# Fitting a nanobody to the strand and helix of an acylphosphatase

A methionine marks this site on the acylphosphatase from Desulfuromonas. Its flexible, oily side chain sits on a strand beside a helix, in a hydrophobic patch bordered by charged residues.

Target sequence: MNLIRATLRISGRVQGVGYRNFVQQSATSFALTGWARNCTDGDVEVVVEGEEGDIRHLINCCQQGPSRAQVDKVNMSLSAHTGEFGSFSIRY

Starting nanobody: QVQLVESGGGLVQAGGSLRLSCAASGRTISTYAVAWFRQAPGKEREFVAAVNRNGNTDYADSVKGRFTISRDNAKNTVFLQMNSLKPEDTAVYYCAALDLNIIVTDDSFYDYWGQGTQVTVSS

Co-folded model of the target and the binder:
């Protein structure tokens, strides 16, 4: 069991295509917590906490995205798990 | 299951160039994201450059404009071209692979590692 916190930066055509809702549904299905938001530069930022294996599954989902999205790049960094989130939400 | 072997290291004078190779065997490199890390004596291992499955790249700020990562799936090899070398680039360089299509700067996420190749840059 390895609990981690990951910060993802997703580039491409990822705003206005249901991407954050897709991420929320995917993260929730893996019992992951955190949030997703649209960035002013057109990227989506995701902060997620949970078991490393489940986060790896989420990353595969994020690379695909919903049908209307075009994901060009996913960058990730790790940090210490905090346990501060109770669910996975969308931030505006 | 993939084995990685680095080569191309050596001694070079400041301002010089080297090209490192990361040759894969056992599995094709085409399904892996690949990164180079380096570790100088007494320092933590640090990220240098990465290329994902699609050819997208990222670099540590300290090497941007001097180093170029590239992949050649037909040769089952990833390269790191290092130009304008500085004494601060002296380190053991490691190739690492990850079976996910992302760019990760944290070495703990990479599952497969080579044994490293020494690069020494003299002033």
């Amino acid at each position: 069991m390895n609990l981690i916190r990951a910060t993802l930066r997703i580039s491409g055509r990822v705003q206005g295509v249901g991407y954050r809702n897709f991420v929320q549904q995917s993260a929730t299905s893996f019992a992951l917590t955190g949030w997703a938001r649209n960035c002013t530069d057109g990227d989506v930022e995701v902060v997620v906490e949970g078991e490393e294996g489940d986060i790896r599954h989420l990353i595969n989902c994020c690379q695909q995205g919903p049908s209307r999205a075009q994901v060009d790049k996913v960058n990730m960094s790790l940090s210490a798990h905090t346990g501060e989130f109770g669910s996975f939400s969308i931030r505006y | 299951q993939v084995q990685l072997v680095e080569s191309g290291g050596g001694l070079v004078q400041a301002g010089g160039s080297l090209r490192l190779s990361c040759a894969a065997s056992g599995r094709t490199i085409s399904t892996y994201a690949v990164a180079w890390f380096r570790q100088a004596p007494g320092k933590e291992r640090e990220f240098v450059a990465a290329v994902n499955r699609n050819g997208n790249t990222d670099y540590a700020d300290s090497v941007k404009g001097r180093f170029t990562i590239s992949r050649d799936n037909a040769k089952n090899t990833v390269f790191l071209q290092m130009n304008s070398l500085k004494p601060e680039d002296t380190a053991v360089y490691y190739c690492a692979a990850l079976d996910l299509n992302i760019i990760v700067t944290d070495d703990s996420f990479y599952d497969y590692w080579g044994q490293g190749t020494q690069v020494t840059v003299s002033s």

All structures and outcomes here come from computer prediction, and none has been checked by experiment. Residues are numbered sequentially along each chain, not by an antibody scheme.

At the start, the binder's CDR3 loop pairs with the target strand at V74 and M76 and reaches across to helix residues R56 and I59. CDR2 meets target D72, K73 and N75. Each variant makes one or more swaps in the working design, the best binder so far.

## The CDR3 loop and its CDR2 neighbor

What does V104A do in CDR3?

Prediction: It scores above the starting design and is kept. Valine rests against target M76, which alanine only grazes, but two hydrogen bonds appear, from the backbones of binder T57 and T105 to target K73 and M76 respectively. The loop may settle better along the strand.

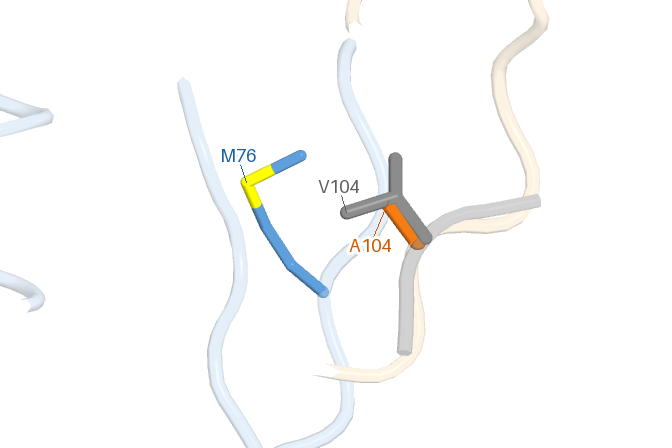
V104A beside target M76, with the old side chain gray, the new one orange and the target blue. In every panel, a dashed line is a polar contact in that particular model; the text counts only contacts that most of the models share.

What about S108G, farther along the loop?

Prediction: The swap is expected to hurt, so serine stays. Its faint contact with target L78 disappears. So small a loss explains little, though glycine may also change the loop's flexibility.

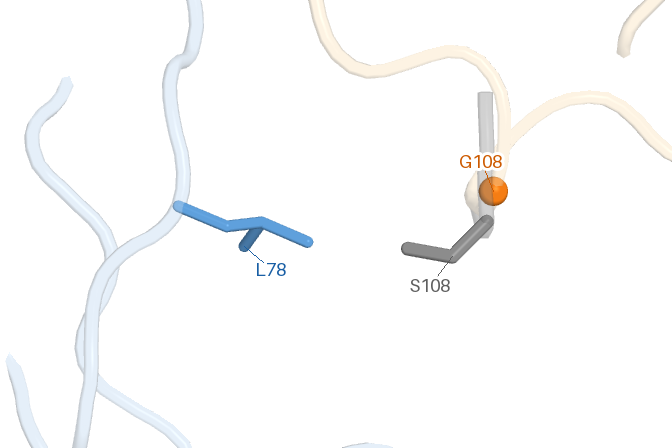
S108G near target L78.

How does N52K fare in CDR2?

Prediction: It is computed to be highly unfavorable and is dropped. Binder N52 just brushes target D72 and K73, and with lysine the nanobody has no reliable placement. A longer, positive side chain may crowd or repel target K73.

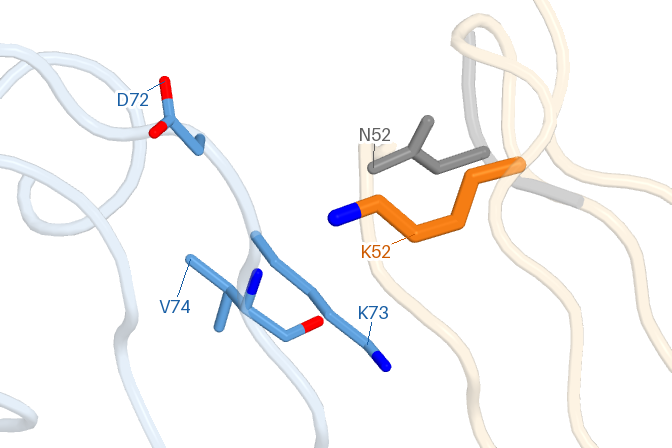
N52K with target D72, K73 and V74.

What happens when D58E, L100P and I102K come together?

Prediction: The variant scores far below the working design. Beforehand, binder D58 hydrogen-bonds to target N75, L100 lies against target R56 and I59, and I102 nestles among target I59, V74 and M76. Afterward, no convincing complex forms. A buried lysine or a proline kink could be responsible, but neither is isolated.

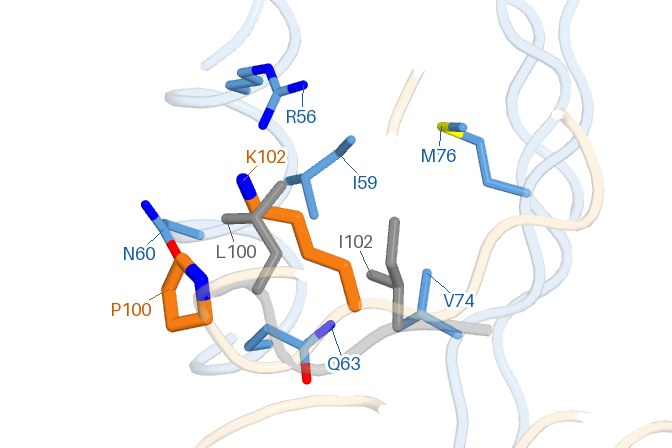
I102K and L100P overlaid on the earlier pose, with target R56, I59, V74 and M76.

And N52E with N56H and I102Y?

Prediction: Modelled binding is greatly reduced, and the binder's position becomes uncertain. The swaps replace binder N52 at the rim, N56, which bonds to the backbone of target D72, and I102 in the hydrophobic patch. Tyrosine may be too bulky there, although the CDR2 swaps could contribute.

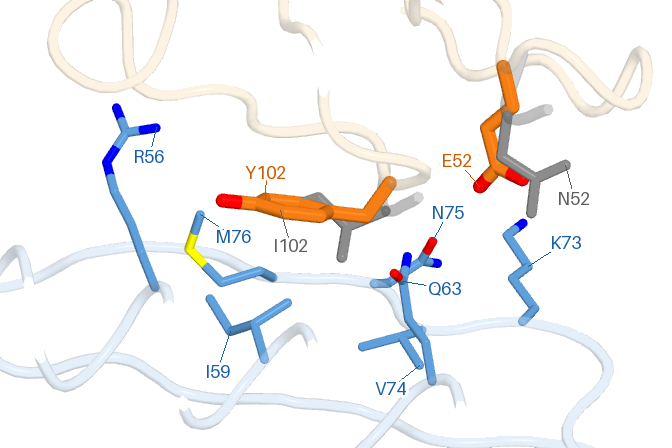
I102Y and N52E with target residues including I59, K73, V74 and M76.

What does N56K do alone?

Prediction: It is predicted to be tolerated, scoring about the same, and is not adopted. Lysine gives up the hydrogen bond to the backbone of target D72 but still leans on target K73. That bond therefore seems dispensable.

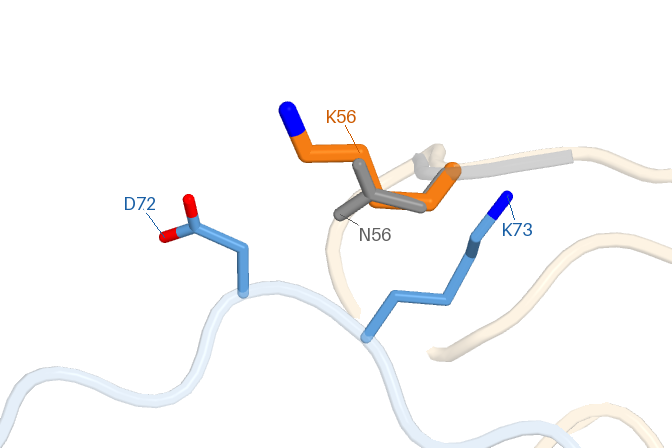
N56K beside target D72 and K73.

## The helix face and the adjoining strand

How do L100M, S108Y and D111M work together?

Prediction: They score below the working design. Methionine keeps leucine's contacts with target R56 and I59, and tyrosine adds hydrogen bonds to target N2 and E52. However, target R56 loses both its salt bridge to binder D111 and its bond to the backbone of binder F109. Those losses may outweigh the gains.

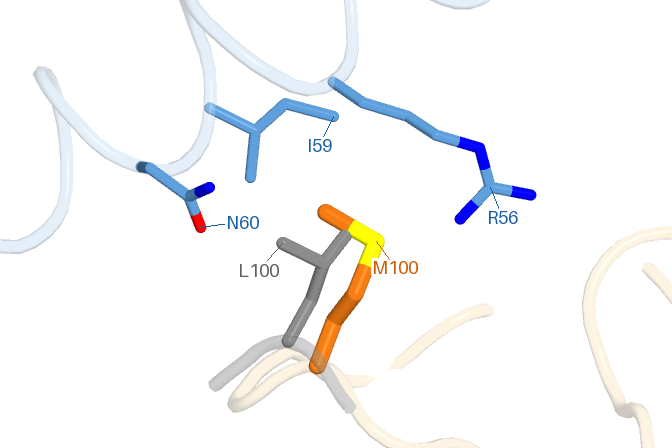
L100M with target R56, I59 and N60.

What follows from L98T, L100V and F109G?

Prediction: The set is predicted to be severely damaging, leaving no dependable pose. Binder L98 only skims target R56, whereas L100 sits on the helix and F109 spans target E52, R56, I59, M76 and L78. Removing that broad aromatic ring is a plausible cause, though it is not tested alone.

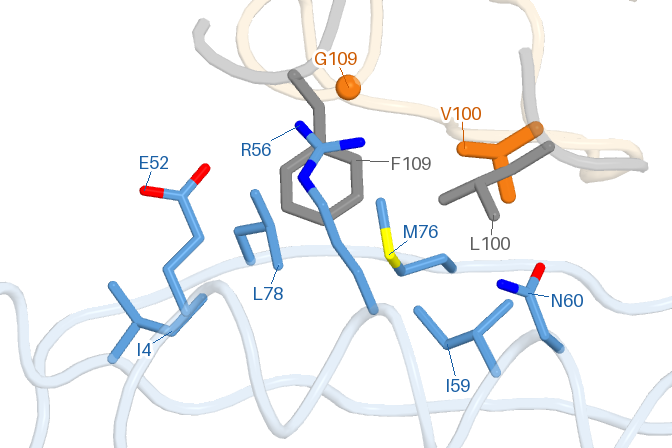
F109G and L100V with target residues including R56, I59, M76 and L78.

What if I102K is joined by I103V and S108N?

Prediction: This variant is expected to hurt greatly, and it cannot be placed with confidence. In the working design, I102 occupies the hydrophobic patch, I103 pairs its backbone with target V74 and M76, and S108 is peripheral. Valine could preserve that pairing, so suspicion falls mainly on the charge at binder position 102.

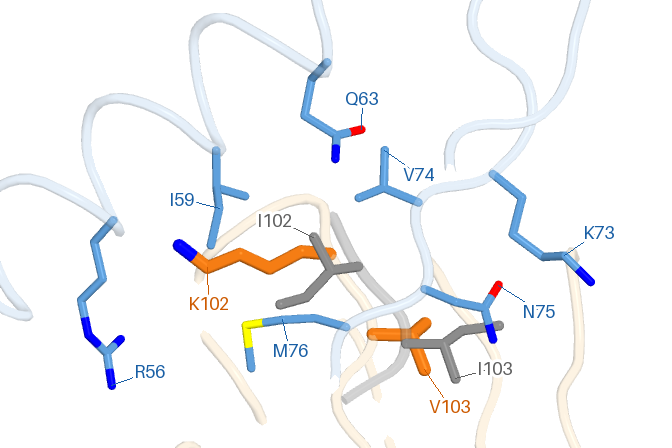
I102K and I103V overlaid on the earlier pose, with target I59 and K73 through M76.

How does the combination of N56K, D106S and S108G fare?

Prediction: It is computed to be favorable and becomes the working design. Serine keeps aspartate's packing and hydrogen bond with target L78, while lysine stays against target K73 without bonding to D72. Binder F109 gains target I4, and binder T57 loses its bond to target K73.

Since N56K alone is neutral and S108G alone is unfavorable, D106S may supply the benefit, or the swaps may depend on one another.

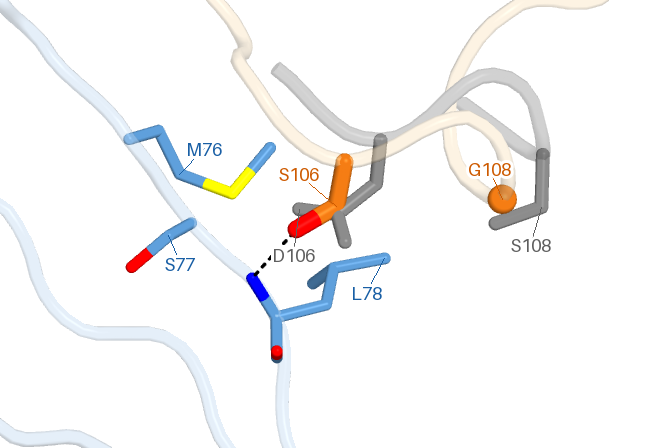
D106S and S108G beside target M76, S77 and L78.

What does the charge reversal D99R do?

Prediction: Predicted binding is essentially unchanged, and aspartate stays. Neither side chain makes a lasting contact with the target, which probably explains why charge matters little at this CDR3 position.

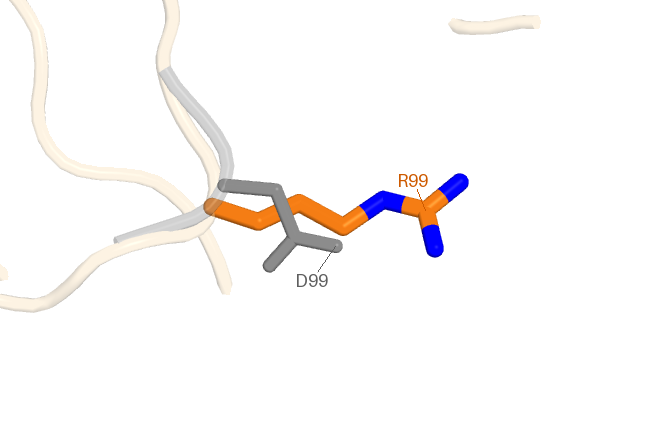
D99R, with no target residue close enough to draw.

## The hydrophobic patch and its rim

Does I102L make a difference?

Prediction: It scores below the working design and is set aside. Leucine touches the same target residues, I59, V74 and M76, and binder T57 and T105 gain hydrogen bonds to the strand. Yet binder L100 loses contact with target I59. The branching of isoleucine may let the neighboring side chains fit together better.

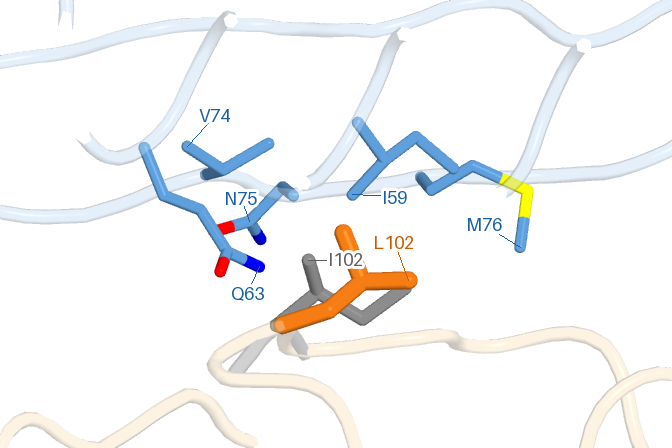
I102L among target I59, Q63, V74, N75 and M76.

What comes of T57N, F109H and D111S?

Prediction: Together they are computed to be strongly unfavorable, with no trustworthy pose. Binder T57 has only a glancing contact with target K73. The other swaps put a smaller, more polar ring in place of F109 and remove the salt bridge to target R56, and either could account for the drop.

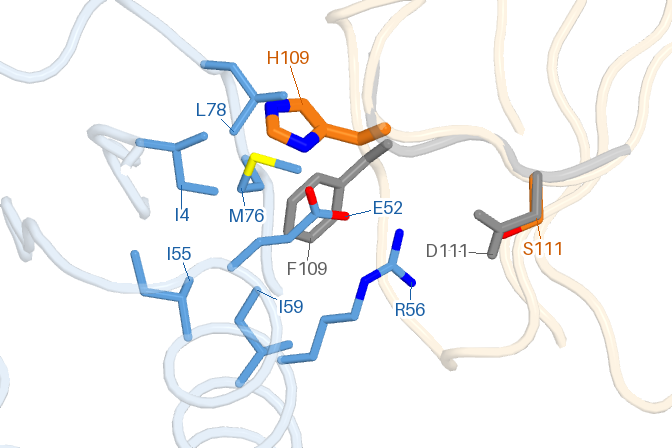
F109H and D111S overlaid on the earlier pose, with target residues including R56, I59, M76 and L78.

How does N52D fare at the rim?

Prediction: It scores about level with the working design and is not retained. Aspartate lightly touches target D72 and K73, and binder T57 and T105 gain hydrogen bonds without a clear benefit. This position seems to accept a short acid much more readily than lysine.

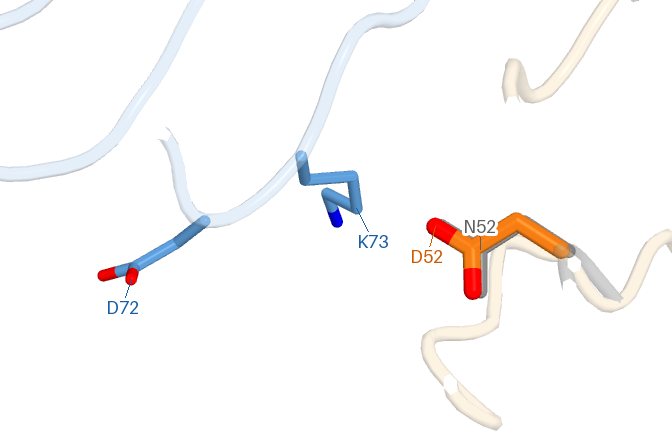
N52D near target D72 and K73.

What is the effect of L100N?

Prediction: Computed binding is sharply reduced. Leucine covers target R56 and I59, whereas asparagine lies against target Q63 instead, and binder I102 loses target M76. A short amide is probably a poor cover for isoleucine and the hydrocarbon stem of arginine.

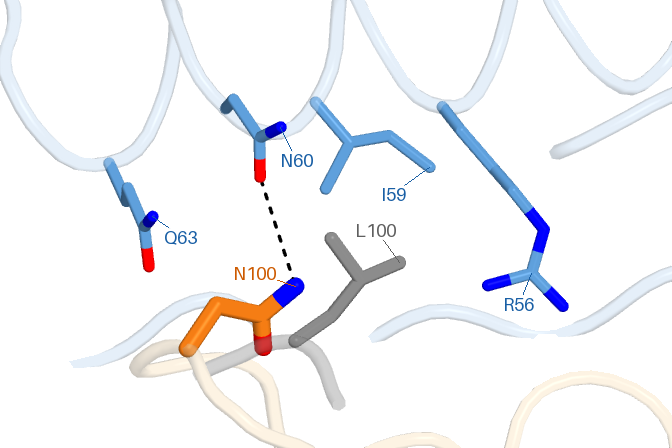
L100N with target R56, I59, N60 and Q63.

What do A33S, N52D and A104L do together?

Prediction: They are predicted to be advantageous, and all are carried forward. Leucine packs against target M76 and L78, where alanine hardly reaches M76. Binder T57 and T105 gain hydrogen bonds to the strand, and binder F109 adds target I55.

Position 33 in CDR1 makes no steady contact before or after, and N52D alone is neutral. The added hydrophobic packing is thus the likeliest explanation, although no variant isolates it.

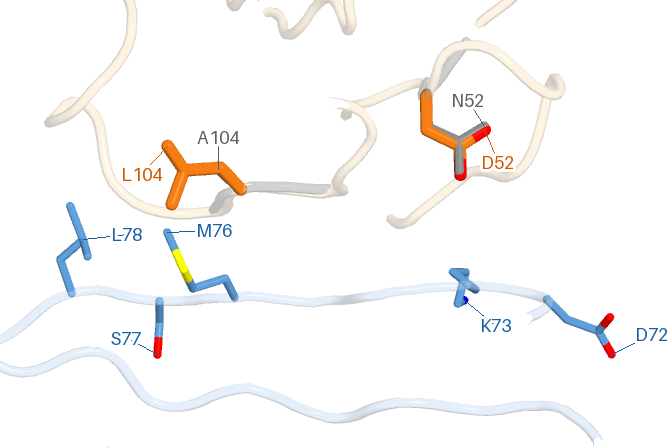
A104L and N52D with target D72, K73, M76, S77 and L78.

## Across the helix and strand

What happens with L100W, G108W and D111L?

Prediction: The variant scores far below the working design, and its pose shifts. Binder W100 reaches target I59, N60 and Q63, while W108 spreads over much of the surface that F109 covers in the working design. The salt bridge to target R56 disappears. CDR2 trades its hydrogen bonds for salt bridges with target D72 and K73. The large rings may force a poorer overall fit despite the new contacts.

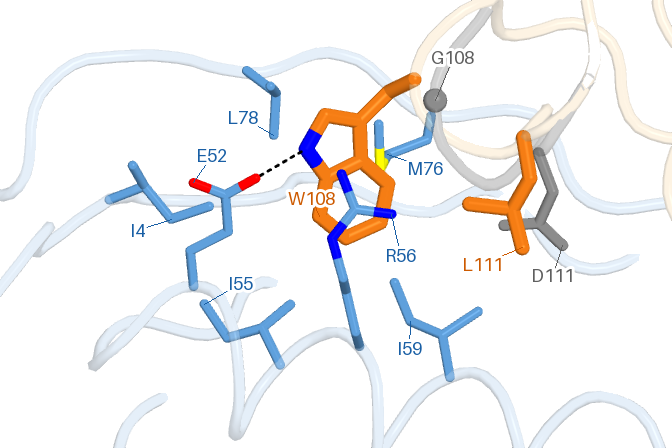
G108W and D111L with target E52, R56, I59, M76 and L78, the old binder overlaid on the new pose.

What about K56N, S106A and G108S?

Prediction: These swaps are expected to hurt and are not kept. Asparagine regains its bond to target D72, and serine at binder position 108 remains marginal. Alanine still touches target L78 but loses the hydrogen bond to its backbone. Binder T57, D58 and T105 also lose bonds, suggesting a looser hold along the strand.

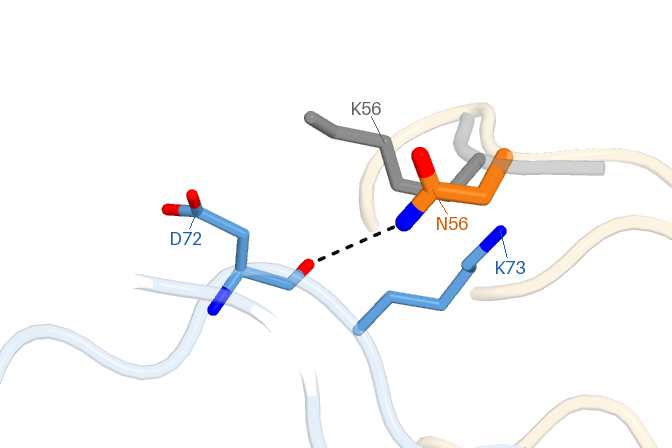
K56N beside target D72 and K73.

How does I102N fare?

Prediction: It is predicted to be very damaging, and isoleucine stays. With asparagine replacing the side chain that fits among target I59, V74 and M76, the binder has no well-defined placement. An amide probably finds too few hydrogen-bond partners in this oily spot.

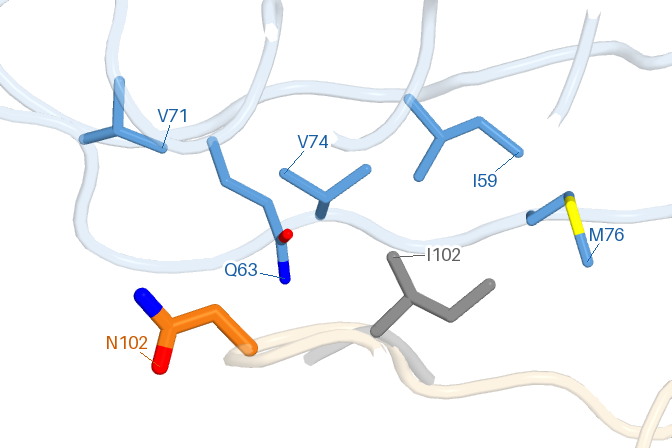
I102N with target I59, Q63, V71, V74 and M76.

## The whole interface

The best design is the working design formed by A33S, N52D and A104L. It scores far above the start and has a confidently predicted interface. Its net changes are A33S, N52D, N56K, V104L, D106S and S108G.

Final nanobody: QVQLVESGGGLVQAGGSLRLSCAASGRTISTYSVAWFRQAPGKEREFVAAVDRNGKTDYADSVKGRFTISRDNAKNTVFLQMNSLKPEDTAVYYCAALDLNIILTSDGFYDYWGQGTQVTVSS

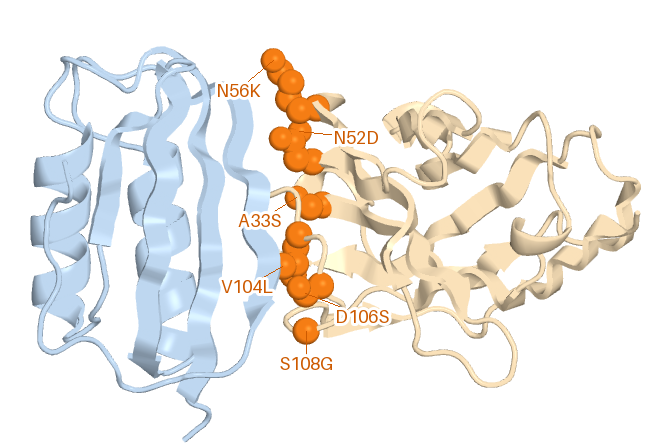
The final complex, with the target pale blue, the binder pale orange and side chains that differ from the start as orange spheres.

The predictions favor a CDR3 that pairs with the target strand while covering the hydrophobic surface beside it. Binder I103 and T105 supply backbone bonds to target V74 and M76. Single swaps support leucine at binder position 100 and isoleucine at 102, where even leucine scores lower. Combined swaps suggest, less directly, phenylalanine at 109 and leucine at 104.

Around this core, the favored binder keeps an acid at 111 for target R56, a small hydrogen-bonding side chain at 106 for the backbone of target L78, and aspartate at 58 for target N75. Binder positions 56 and 99 appear more permissive.

The predictions argue against polar side chains at binder positions 100 and 102, lysine at 52, and combinations that remove F109 or replace D111 while adding a bulky ring at 108. Extra contacts do not reliably compensate for disturbing the fit over target R56, I59 and M76.